# Substitutions in a nanobody against a DUF6894 protein

The target is a DUF6894 domain-containing protein from Sphingomonas.

Target sequence: MSIFYFNLSDHTVDPDDEGTELQSVAEARAQAIMFAGNYLGDNPDLLDEGATFKVQVTDADRKPLFSVVITIDEAGPI

Starting nanobody, numbered sequentially along its chain: QVQLVESGGGLVQAGGSLRLSCAASGRTSVLKVMGWFRQAPGKERESVAAISLIFDITHYADSVKGRFTISRDNSKNTVYLQMNSLKPEDTAVYYCAASKLPYGRREEDFDYWGQGTQVTVSS

Structure prediction before any mutation:
């Protein structure tokens, strides 16, 4: 079991001093993916005007492990 | 350990409103999500609404979207369910639930449960 911290584009409202106890980085990755997918599904306009959606996951020392990043890559000009 | 206590249920006429409250006590710092489930007679328990305590992000079942609002009071570890435009179909026992997982949506994701509060909507 290890502690992981989840950050959403610096939009954390409450301090999460305890973090989340999970068995592996793979489990943390699954949690981040499920969160990102469902949140965007409920709020598709979050990526309007080239915005980026990012969920960062860190280890117990707050060291970045990975991020789930979703953006719309617009096709080229006319 | 975490304890959840619901309040605010009752009898209301169709088209009316109720506000449910759920107070969390104990080791609440481990909680990442709080939400509401409901179970009508003869039906399976279903998710109604949930809120991320870390990000203040909400989710609603399609059947309640636009009528119900989940919110919270950071200083008291309390979540609310404002239920407007109530229908007879909303009649159920409403359960507060809490999860230690950052994504908590399905019943099995929730670690702590309240005893439930009855909401009855008469026609």
């Amino acid at each position: 079991m290890s502690i992981f911290y989840f950050n959403l584009s610096d939009h954390t409202v409450d301090p999460d001093d305890e973090g989340t106890e999970l068995q592996s980085v793979a489990e943390a990755r699954a949690q981040a993916i499920m969160f990102a997918g469902n949140y965007l599904g409920d709020n598709p306009d979050l990526l309007d005007e080239g915005a980026t959606f990012k969920v960062q996951v860190t280890d117990a020392d707050r060291k970045p492990l990975f991020s789930v990043v979703i953006t719309i890559d617009e096709a080229g000009p006319i | 350990q975490v304890q959840l206590v619901e309040s605010g249920g009752g009898l209301v006429q169709a088209g009316g409103s109720l506000r449910l409250s759920c107070a969390a006590s104990g080791r609440t710092s481990v909680l990442k999500v709080m939400g509401w489930f409901r179970q009508a007679p003869g039906k399976e328990r279903e998710s109604v609404a949930a809120i991320s305590l870390i990000f203040d992000i909400t989710h609603y079942a399609d059947s309640v979207k636009g009528r119900f609002t989940i919110s919270r009071d950071n200083s008291k570890n309390t979540v609310y369910l404002q239920m407007n435009s109530l229908k007879p179909e909303d009649t159920a026992v409403y359960y507060c639930a809490a999860s230690k997982l950052p994504y908590g949506r399905r019943e099995e994701d929730f670690d702590y449960w309240g005893q439930g509060t009855q909401v009855t909507v008469s026609s």

All structures and binding outcomes here are predictions, with no laboratory measurement behind them.

## L101D and R105T

What happens when the binder's CDR3 takes L101D and R105T? Leu101 rests against the target's Gln31, and Arg105 hydrogen-bonds to the target's Asn38.

The variant is much less likely to bind, by the model, and the starting nanobody remains the working design. No reliable pose emerges. Both new side chains are shorter or more polar, so they may serve the target's helix poorly.

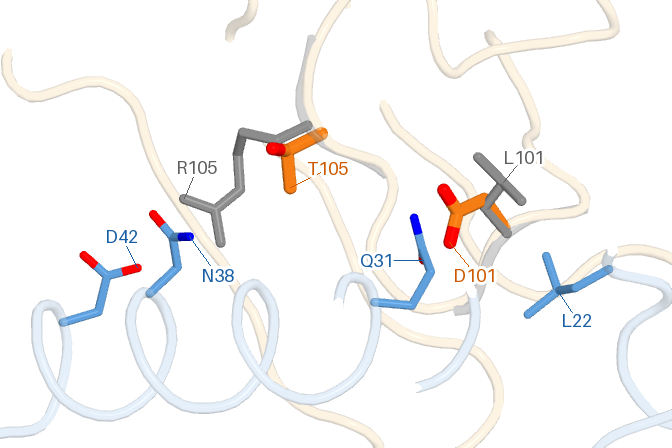
L101D and R105T, overlaid on the earlier pose near target Gln31 and Asn38, with old side chains gray, new ones orange and target residues blue. The close-ups each come from a single predicted structure, whose polar contacts are dashed; the description keeps to bonds found in a majority of the models.

## I54L, F55L, T58V and Y103W

How does the binder fare with I54L, F55L and T58V in CDR2 and Y103W in CDR3? Ile54 meets the target's Val13 and Asp16, Phe55 its Leu8 and Phe35, and Thr58 grazes its Asp42. Tyr103 lies along the target's Gln31, Met34, Phe35 and Asn38.

It is predicted to bind worse, and the set is dropped. Its placement is uncertain, and no single substitution can be blamed.

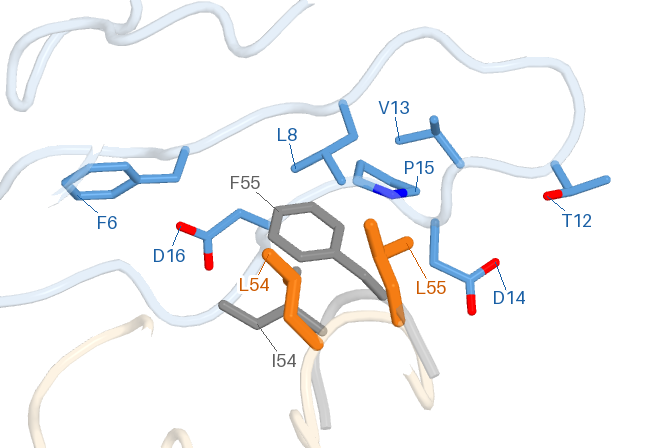
F55L and I54L near target Leu8, Val13 and Asp16.

## K32H and F55I

What do K32H and F55I do? In the binder's CDR1, Lys32 forms a salt bridge with the target's Asp16 and a hydrogen bond to its Gly19 backbone. Phe55 touches the target's Leu8 and Phe35.

The predicted loss is large, so neither is kept. The model cannot place the variant with confidence. Histidine is shorter than lysine and mostly uncharged, which could cost the salt bridge.

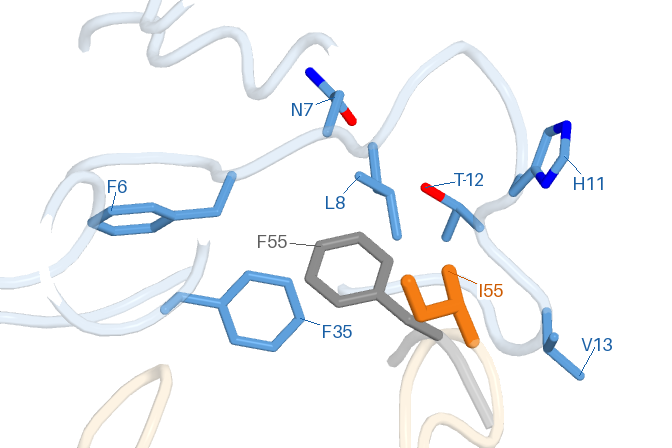
F55I, overlaid on the earlier pose beside target Leu8 and Phe35.

## L101R and P102G

What follows from L101R and P102G? The binder's Leu101 touches the target's Gln31, while Pro102 sits among the target's Phe6, Thr20 and Gln31.

The modelled interaction gets much weaker, and the working design stands. With no dependable pose, the cause is a guess: glycine offers no side chain to that partly hydrophobic patch and may loosen the loop.

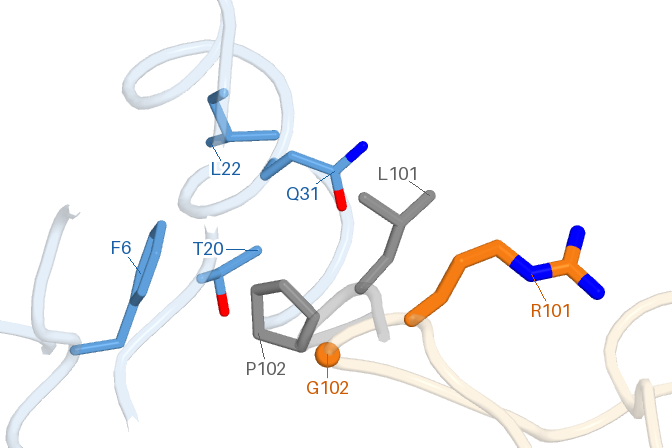
P102G and L101R near target Phe6, Thr20 and Gln31.

## F55Y and L101I

How are F55Y and L101I received? The binder's Phe55 lies against the target's Leu8 and Phe35, and Leu101 against its Gln31.

This variant is expected to be a far weaker binder and is set aside. It finds no convincing position. An added hydroxyl and a shifted branch are small changes, so one or both sites may be sensitive to shape.

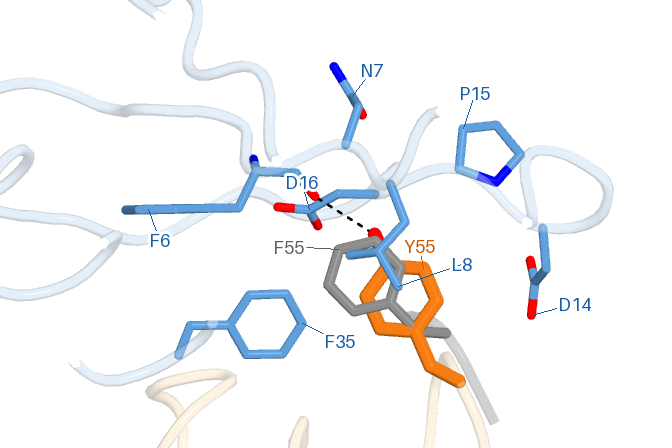
F55Y beside target Phe6, Leu8 and Phe35.

## R27K, S29H, F55S and Y103L

What comes of R27K, S29H, F55S and Y103L? The binder's Arg27 and Ser29 reach the target's Glu18, by salt bridge and hydrogen bond respectively. Phe55 and Tyr103 both touch the target's Phe35, and Tyr103 also hydrogen-bonds to its Asn38.

Binding is predicted to be much worse, and nothing carries forward. The pose is unresolved. Removing the rings around target Phe35 may contribute, though the CDR1 substitutions could too.

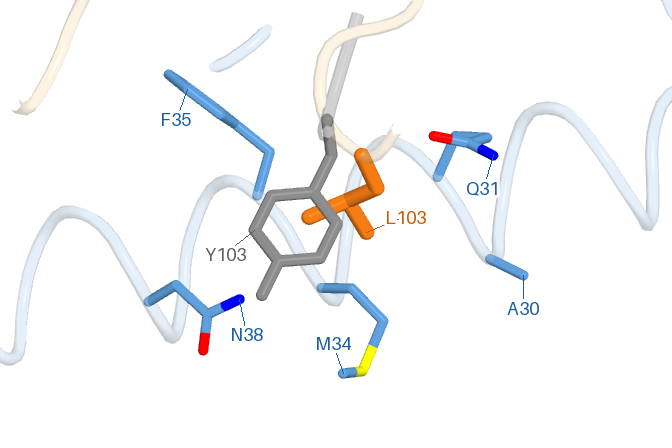
Y103L beside target Met34, Phe35 and Asn38.

## I57F, K100L, L101R and P102L

Where do I57F, K100L, L101R and P102L leave the binder? Ile57 touches the target's Phe35 and Tyr39, and Lys100 brushes its Thr20. Leu101 and Pro102 meet the target's Gln31, with Pro102 also reaching Phe6 and Thr20.

Predicted binding is about unchanged, so the working design stays. Phe57 adds contact with target Leu8, and Leu102 keeps target Phe6 while its backbone hydrogen-bonds to Gln31. However, Arg101 only skims the target, Leu100 has no lasting contact, and binder Tyr103 loses its packing against target Phe35 and Asn38. Gains and losses plausibly cancel. Arginine at 101 is tolerated here, which casts suspicion on glycine in the earlier pair.

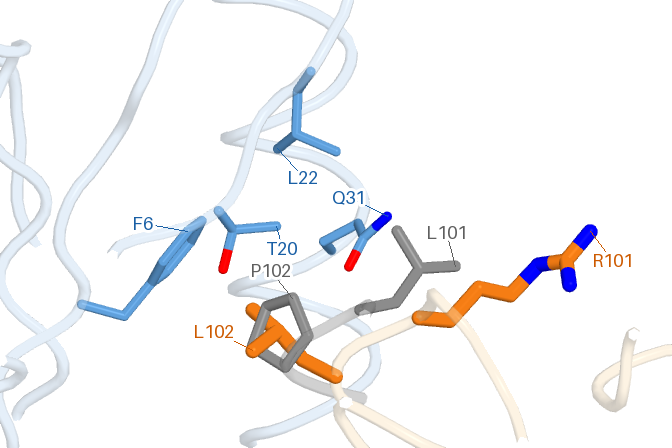
P102L and L101R near target Phe6, Thr20 and Gln31.

## I54R, F55V and H59K

What if CDR2 takes I54R, F55V and H59K? The binder's Ile54 pairs backbones with the target's Val13 and touches its Asp16. Phe55 meets the target's Leu8 and Phe35, and His59 hydrogen-bonds to its Asp42.

The result is a predicted loss, and all are discarded. No trustworthy pose shows whether the added positive charges reach the target's aspartates, and valine may be too small at 55.

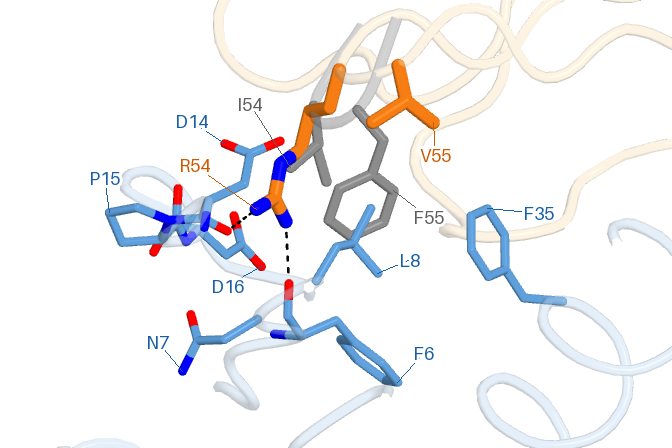
I54R and F55V near target Leu8, Asp16 and Phe35.

## L101W and P102F

What is the effect of L101W and P102F? The binder's Leu101 touches only the target's Gln31, and Pro102 its Phe6, Thr20 and Gln31.

The variant is predicted to bind better and becomes the working design. Trp101 adds the target's Met34. Phe102 keeps proline's partners, reaches target Phe35 and hydrogen-bonds to Gln31 through its backbone, as proline's nitrogen cannot. The larger rings probably cover more hydrophobic surface between strands and helix, though their separate contributions are unknown.

The pose also shifts. The binder's Tyr103 moves from target Met34 toward Tyr39, while its Lys32 and His59 lose their hydrogen bonds to target Gly19 and Asp42.

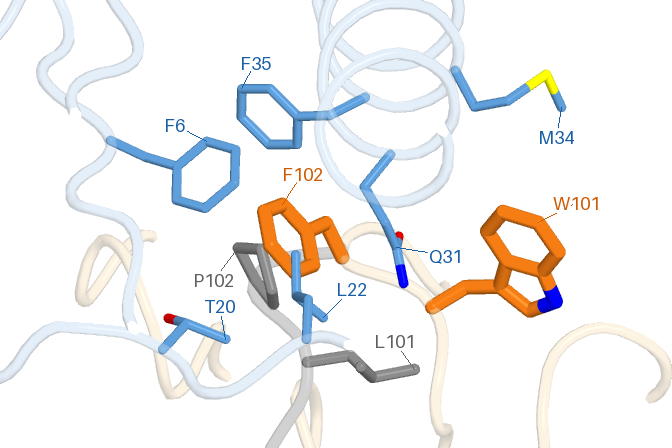
P102F and L101W among target Phe6, Gln31, Met34 and Phe35.

## Y103L and R105S

How does this design respond to Y103L and R105S? The binder's Tyr103 now lies along the target's Phe35, Asn38 and Tyr39 and hydrogen-bonds to its Asp42, with which Arg105 forms a salt bridge.

By the model, it is far less likely to bind, and the pair is rejected. No firm pose results. Losing the hydroxyl and the charge that engage target Asp42 is a plausible cause.

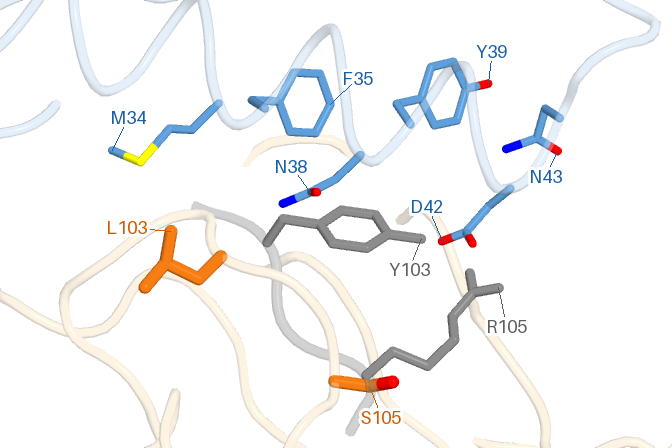
Y103L and R105S near target Phe35, Asn38, Tyr39 and Asp42.

## K32I, W101Y, F102W and Y103L

What happens with K32I, W101Y, F102W and Y103L? The binder's Lys32 now touches the target's Thr20. Trp101, Phe102 and Tyr103 follow the target's helix from Gln31 to Asp42, with Phe102 also reaching its Phe6 and Thr20.

A large predicted loss leaves the working design in place. The model settles on no clear arrangement. Leucine at 103 again accompanies a loss, but the altered rings may also fit poorly.

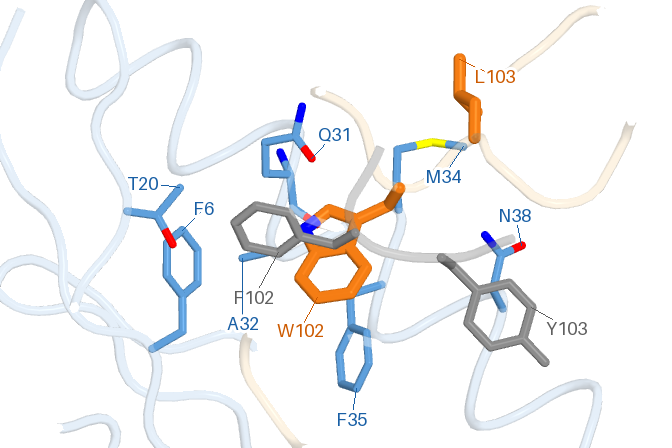
F102W and Y103L near target Phe6, Gln31, Phe35 and Asn38.

## I57P and K100I

What do I57P and K100I bring? The binder's Ile57 leans on the target's Tyr39, and the backbone of Lys100 hydrogen-bonds to the target's Gln31.

The variant is expected to be a much weaker binder and goes no further. Its pose is doubtful. Proline may distort CDR2, or the branched isoleucine may disturb the backbone at 100.

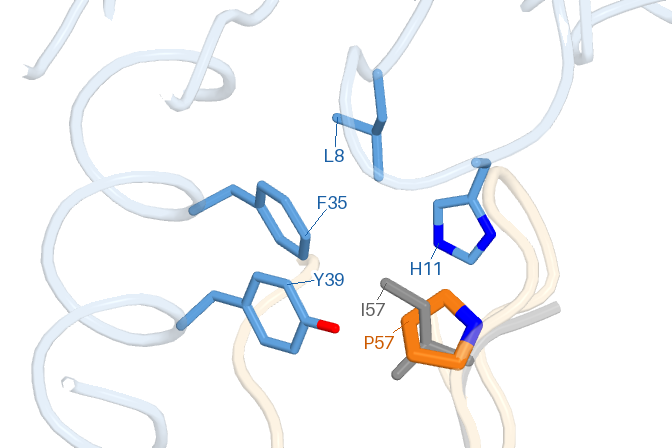
I57P, overlaid on the earlier pose near target Phe35 and Tyr39.

## L53G, I57T and F102E

How do L53G, I57T and F102E play out? The binder's Leu53 grazes the target's Glu18, Ile57 touches its Tyr39, and Phe102 nestles among its Phe6, Thr20, Gln31 and Phe35.

The modelled interaction weakens sharply, and none is retained. There is no credible pose to inspect, but placing glutamate against the target's phenylalanines is likely to be costly.

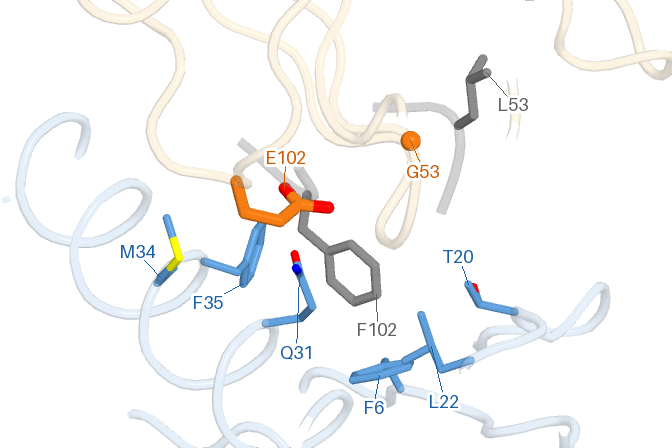
F102E and L53G, with target Phe6, Thr20, Gln31 and Phe35.

## K32Q and F55L

What about K32Q and F55L? The binder's Lys32 rests on the target's Thr20, and Phe55 now contacts its Phe6, Leu8 and Phe35.

The variant is predicted to bind far worse, so the working design holds. Its placement is again unreliable. Glutamine removes a positive charge facing an acidic target, and leucine lacks phenylalanine's flat shape; either could matter.

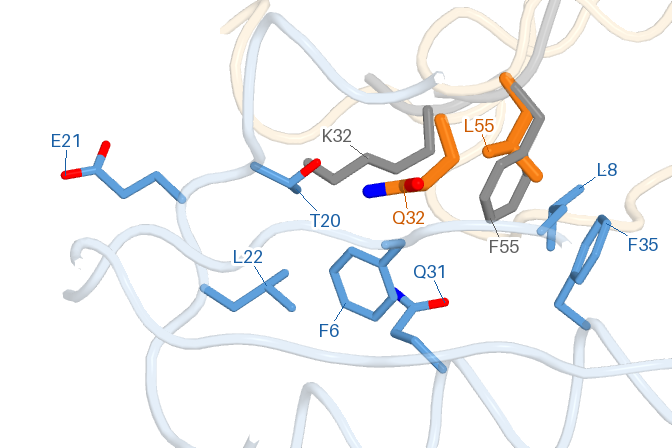
F55L and K32Q, overlaid on the earlier pose near target Phe6, Leu8, Thr20 and Phe35.

## L53K, I54L and F55H

What results from L53K, I54L and F55H? In the binder's CDR2, Leu53 skims the target's Glu18, Ile54 touches its Thr20, and Phe55 meets its Phe6, Leu8 and Phe35.

This is a predicted gain, and all three enter the working design. Lys53 forms a salt bridge with target Glu18, and Leu54 takes over contact with target Phe6 and Phe35. His55 keeps target Leu8, lies along the loop from Asp14 to Asp16, and hydrogen-bonds to Asp14 and the Phe6 backbone.

The three seem to share the work, with leucine covering the hydrophobic patch while a compact polar ring faces the acidic loop. I54L also appeared in a losing set, so its value may depend on its neighbors.

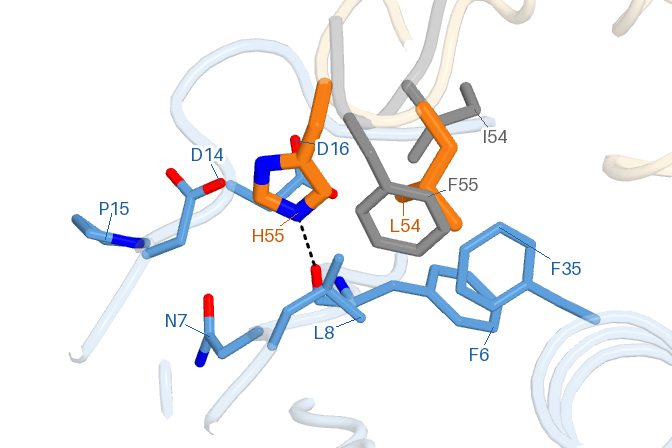
F55H and I54L among target Phe6, Leu8, Asp14, Asp16 and Phe35.

## L54Y, Y103E and R105K

What do L54Y, Y103E and R105K change? The binder's Leu54 touches the target's Phe6 and Phe35. Tyr103 runs along the target's helix and, like Arg105, engages its Asp42.

The variant is much less likely to bind, by the model, and is dropped. No pose is well supported. Glutamate at 103 could repel target Asp42, and tyrosine may crowd the site at 54.

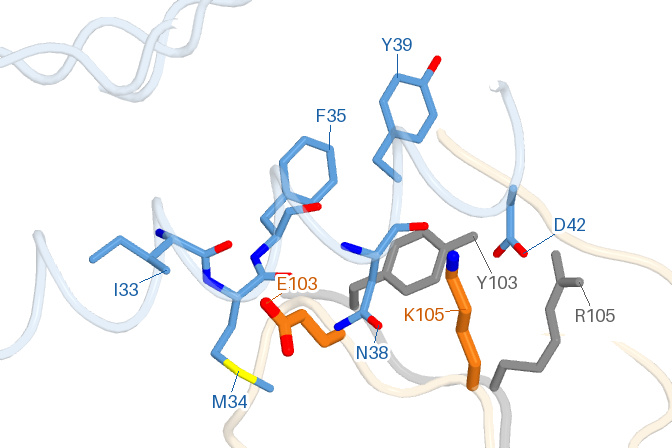
Y103E and R105K, overlaid on the earlier pose near target Phe35, Asn38, Tyr39 and Asp42.

## G104T and F110Y

What is the result of G104T and F110Y? Neither Gly104 nor Phe110, both in the binder's CDR3, is in consistent contact with the target.

The modelled interaction gets stronger, and both are carried forward. Thr104 just brushes target Asn38, and Tyr110 still has no regular partner. The binder's Tyr103 gains a backbone hydrogen bond to target Asn38, and its Lys32 returns to target Thr20. Framework Lys76 replaces Arg72 in a salt bridge with target Glu18. Replacing glycine may steady the loop, but the contacts do not establish that.

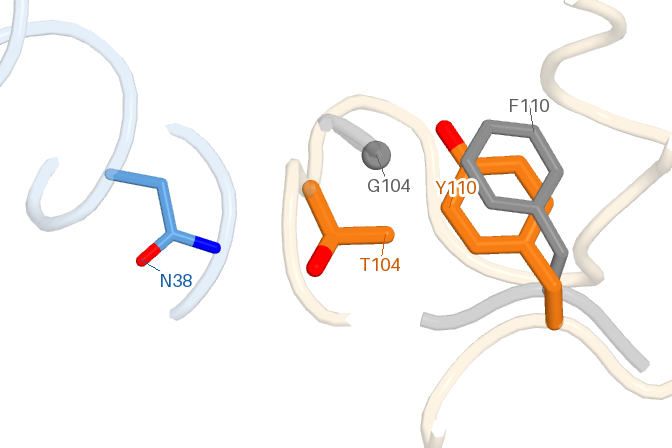
G104T and F110Y, with target Asn38.

## V30I, L31I, V33A and D56G

How does the binder do with V30I, L31I and V33A in CDR1 and D56G in CDR2? None of the original residues maintains contact with the target.

It is expected to be a stronger binder and becomes the working design. The new residues make no lasting contact either, and binder Phe102 loses touch with target Phe35, so contacts do not explain the gain. Loop shape or the removal of a negative charge might.

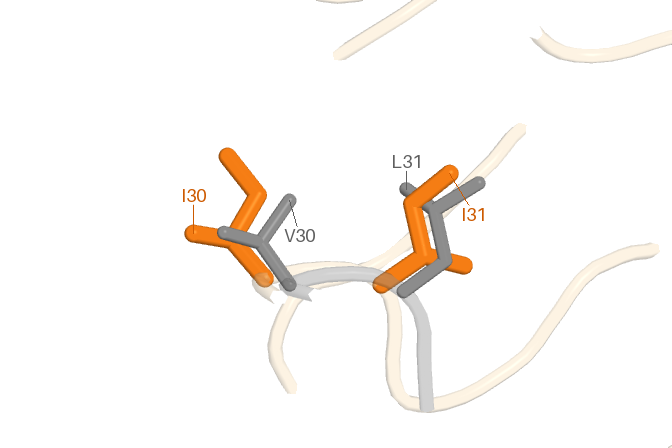
V30I and L31I, with no target residue near enough to draw.

## F102L and Y103G

What follows from F102L and Y103G? The binder's Phe102 touches the target's Phe6, Thr20 and Gln31. Tyr103 spans the target's Phe35, Asn38, Tyr39 and Asp42, hydrogen-bonding to Asn38 and Asp42.

The predicted loss is large, and the pair is not kept. Leu102 holds target Phe6 and Gln31 but loses Thr20, while Gly103 retains only the backbone hydrogen bond to Asn38. Binder Lys76 also loses its salt bridge with target Glu18. The missing tyrosine is the likelier cause, since leucine at 102 appeared earlier in a neutral trial.

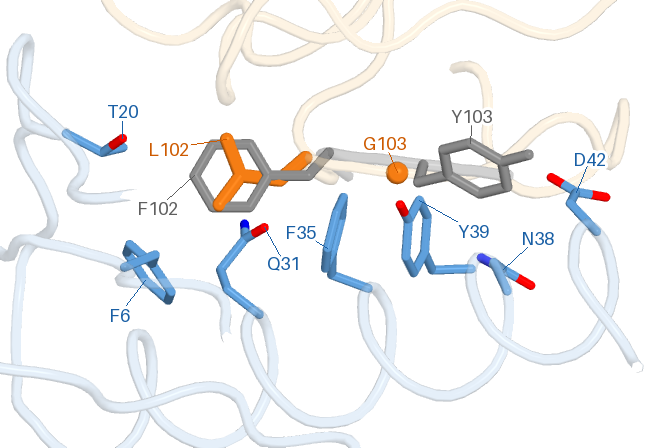
Y103G and F102L near target Phe6, Gln31, Phe35, Tyr39 and Asp42.

## The best design

The best design carries V30I, L31I, V33A, L53K, I54L, F55H, D56G, L101W, P102F, G104T and F110Y. It is predicted to bind far better than the starting nanobody, with a confidently modelled interface.

Final sequence: QVQLVESGGGLVQAGGSLRLSCAASGRTSIIKAMGWFRQAPGKERESVAAISKLHGITHYADSVKGRFTISRDNSKNTVYLQMNSLKPEDTAVYYCAASKWFYTRREEDYDYWGQGTQVTVSS

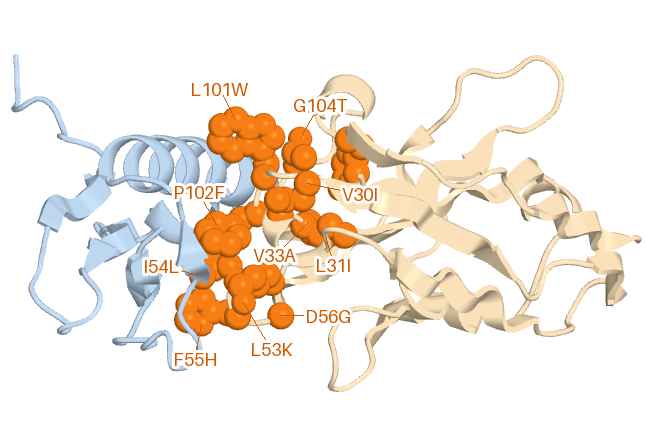
The final complex, with the target pale blue, the binder pale orange and side chains that differ from the start as orange spheres.

## What does this target want from a binder?

The predictions favor aromatic side chains in CDR3 along the target's helix. Binder Trp101 covers target Ala30, Gln31 and Met34, Phe102 reaches across to Phe6 and Thr20, and Tyr103 spans Phe35 to Asp42. The binder's backbone adds hydrogen bonds to target Gln31 and Asn38.

In CDR2, they favor hydrophobic Leu54 and Ile57 around target Phe35, with polar His55 between target Leu8 and the acidic loop. Positive charges suit the edges, where binder Lys53 and Lys76 meet target Glu18 and Arg105 meets Asp42. Substitutions away from the contact surface can also bring predicted gains.

The predictions discourage acidic residues at binder positions 101 to 103, glycine at 102, proline at 57, and every replacement tried at 55 except histidine. Every variant that replaced Lys32, Tyr103 or Arg105 was also predicted to bind worse. Because substitutions always came in groups, these preferences are inferences from combinations.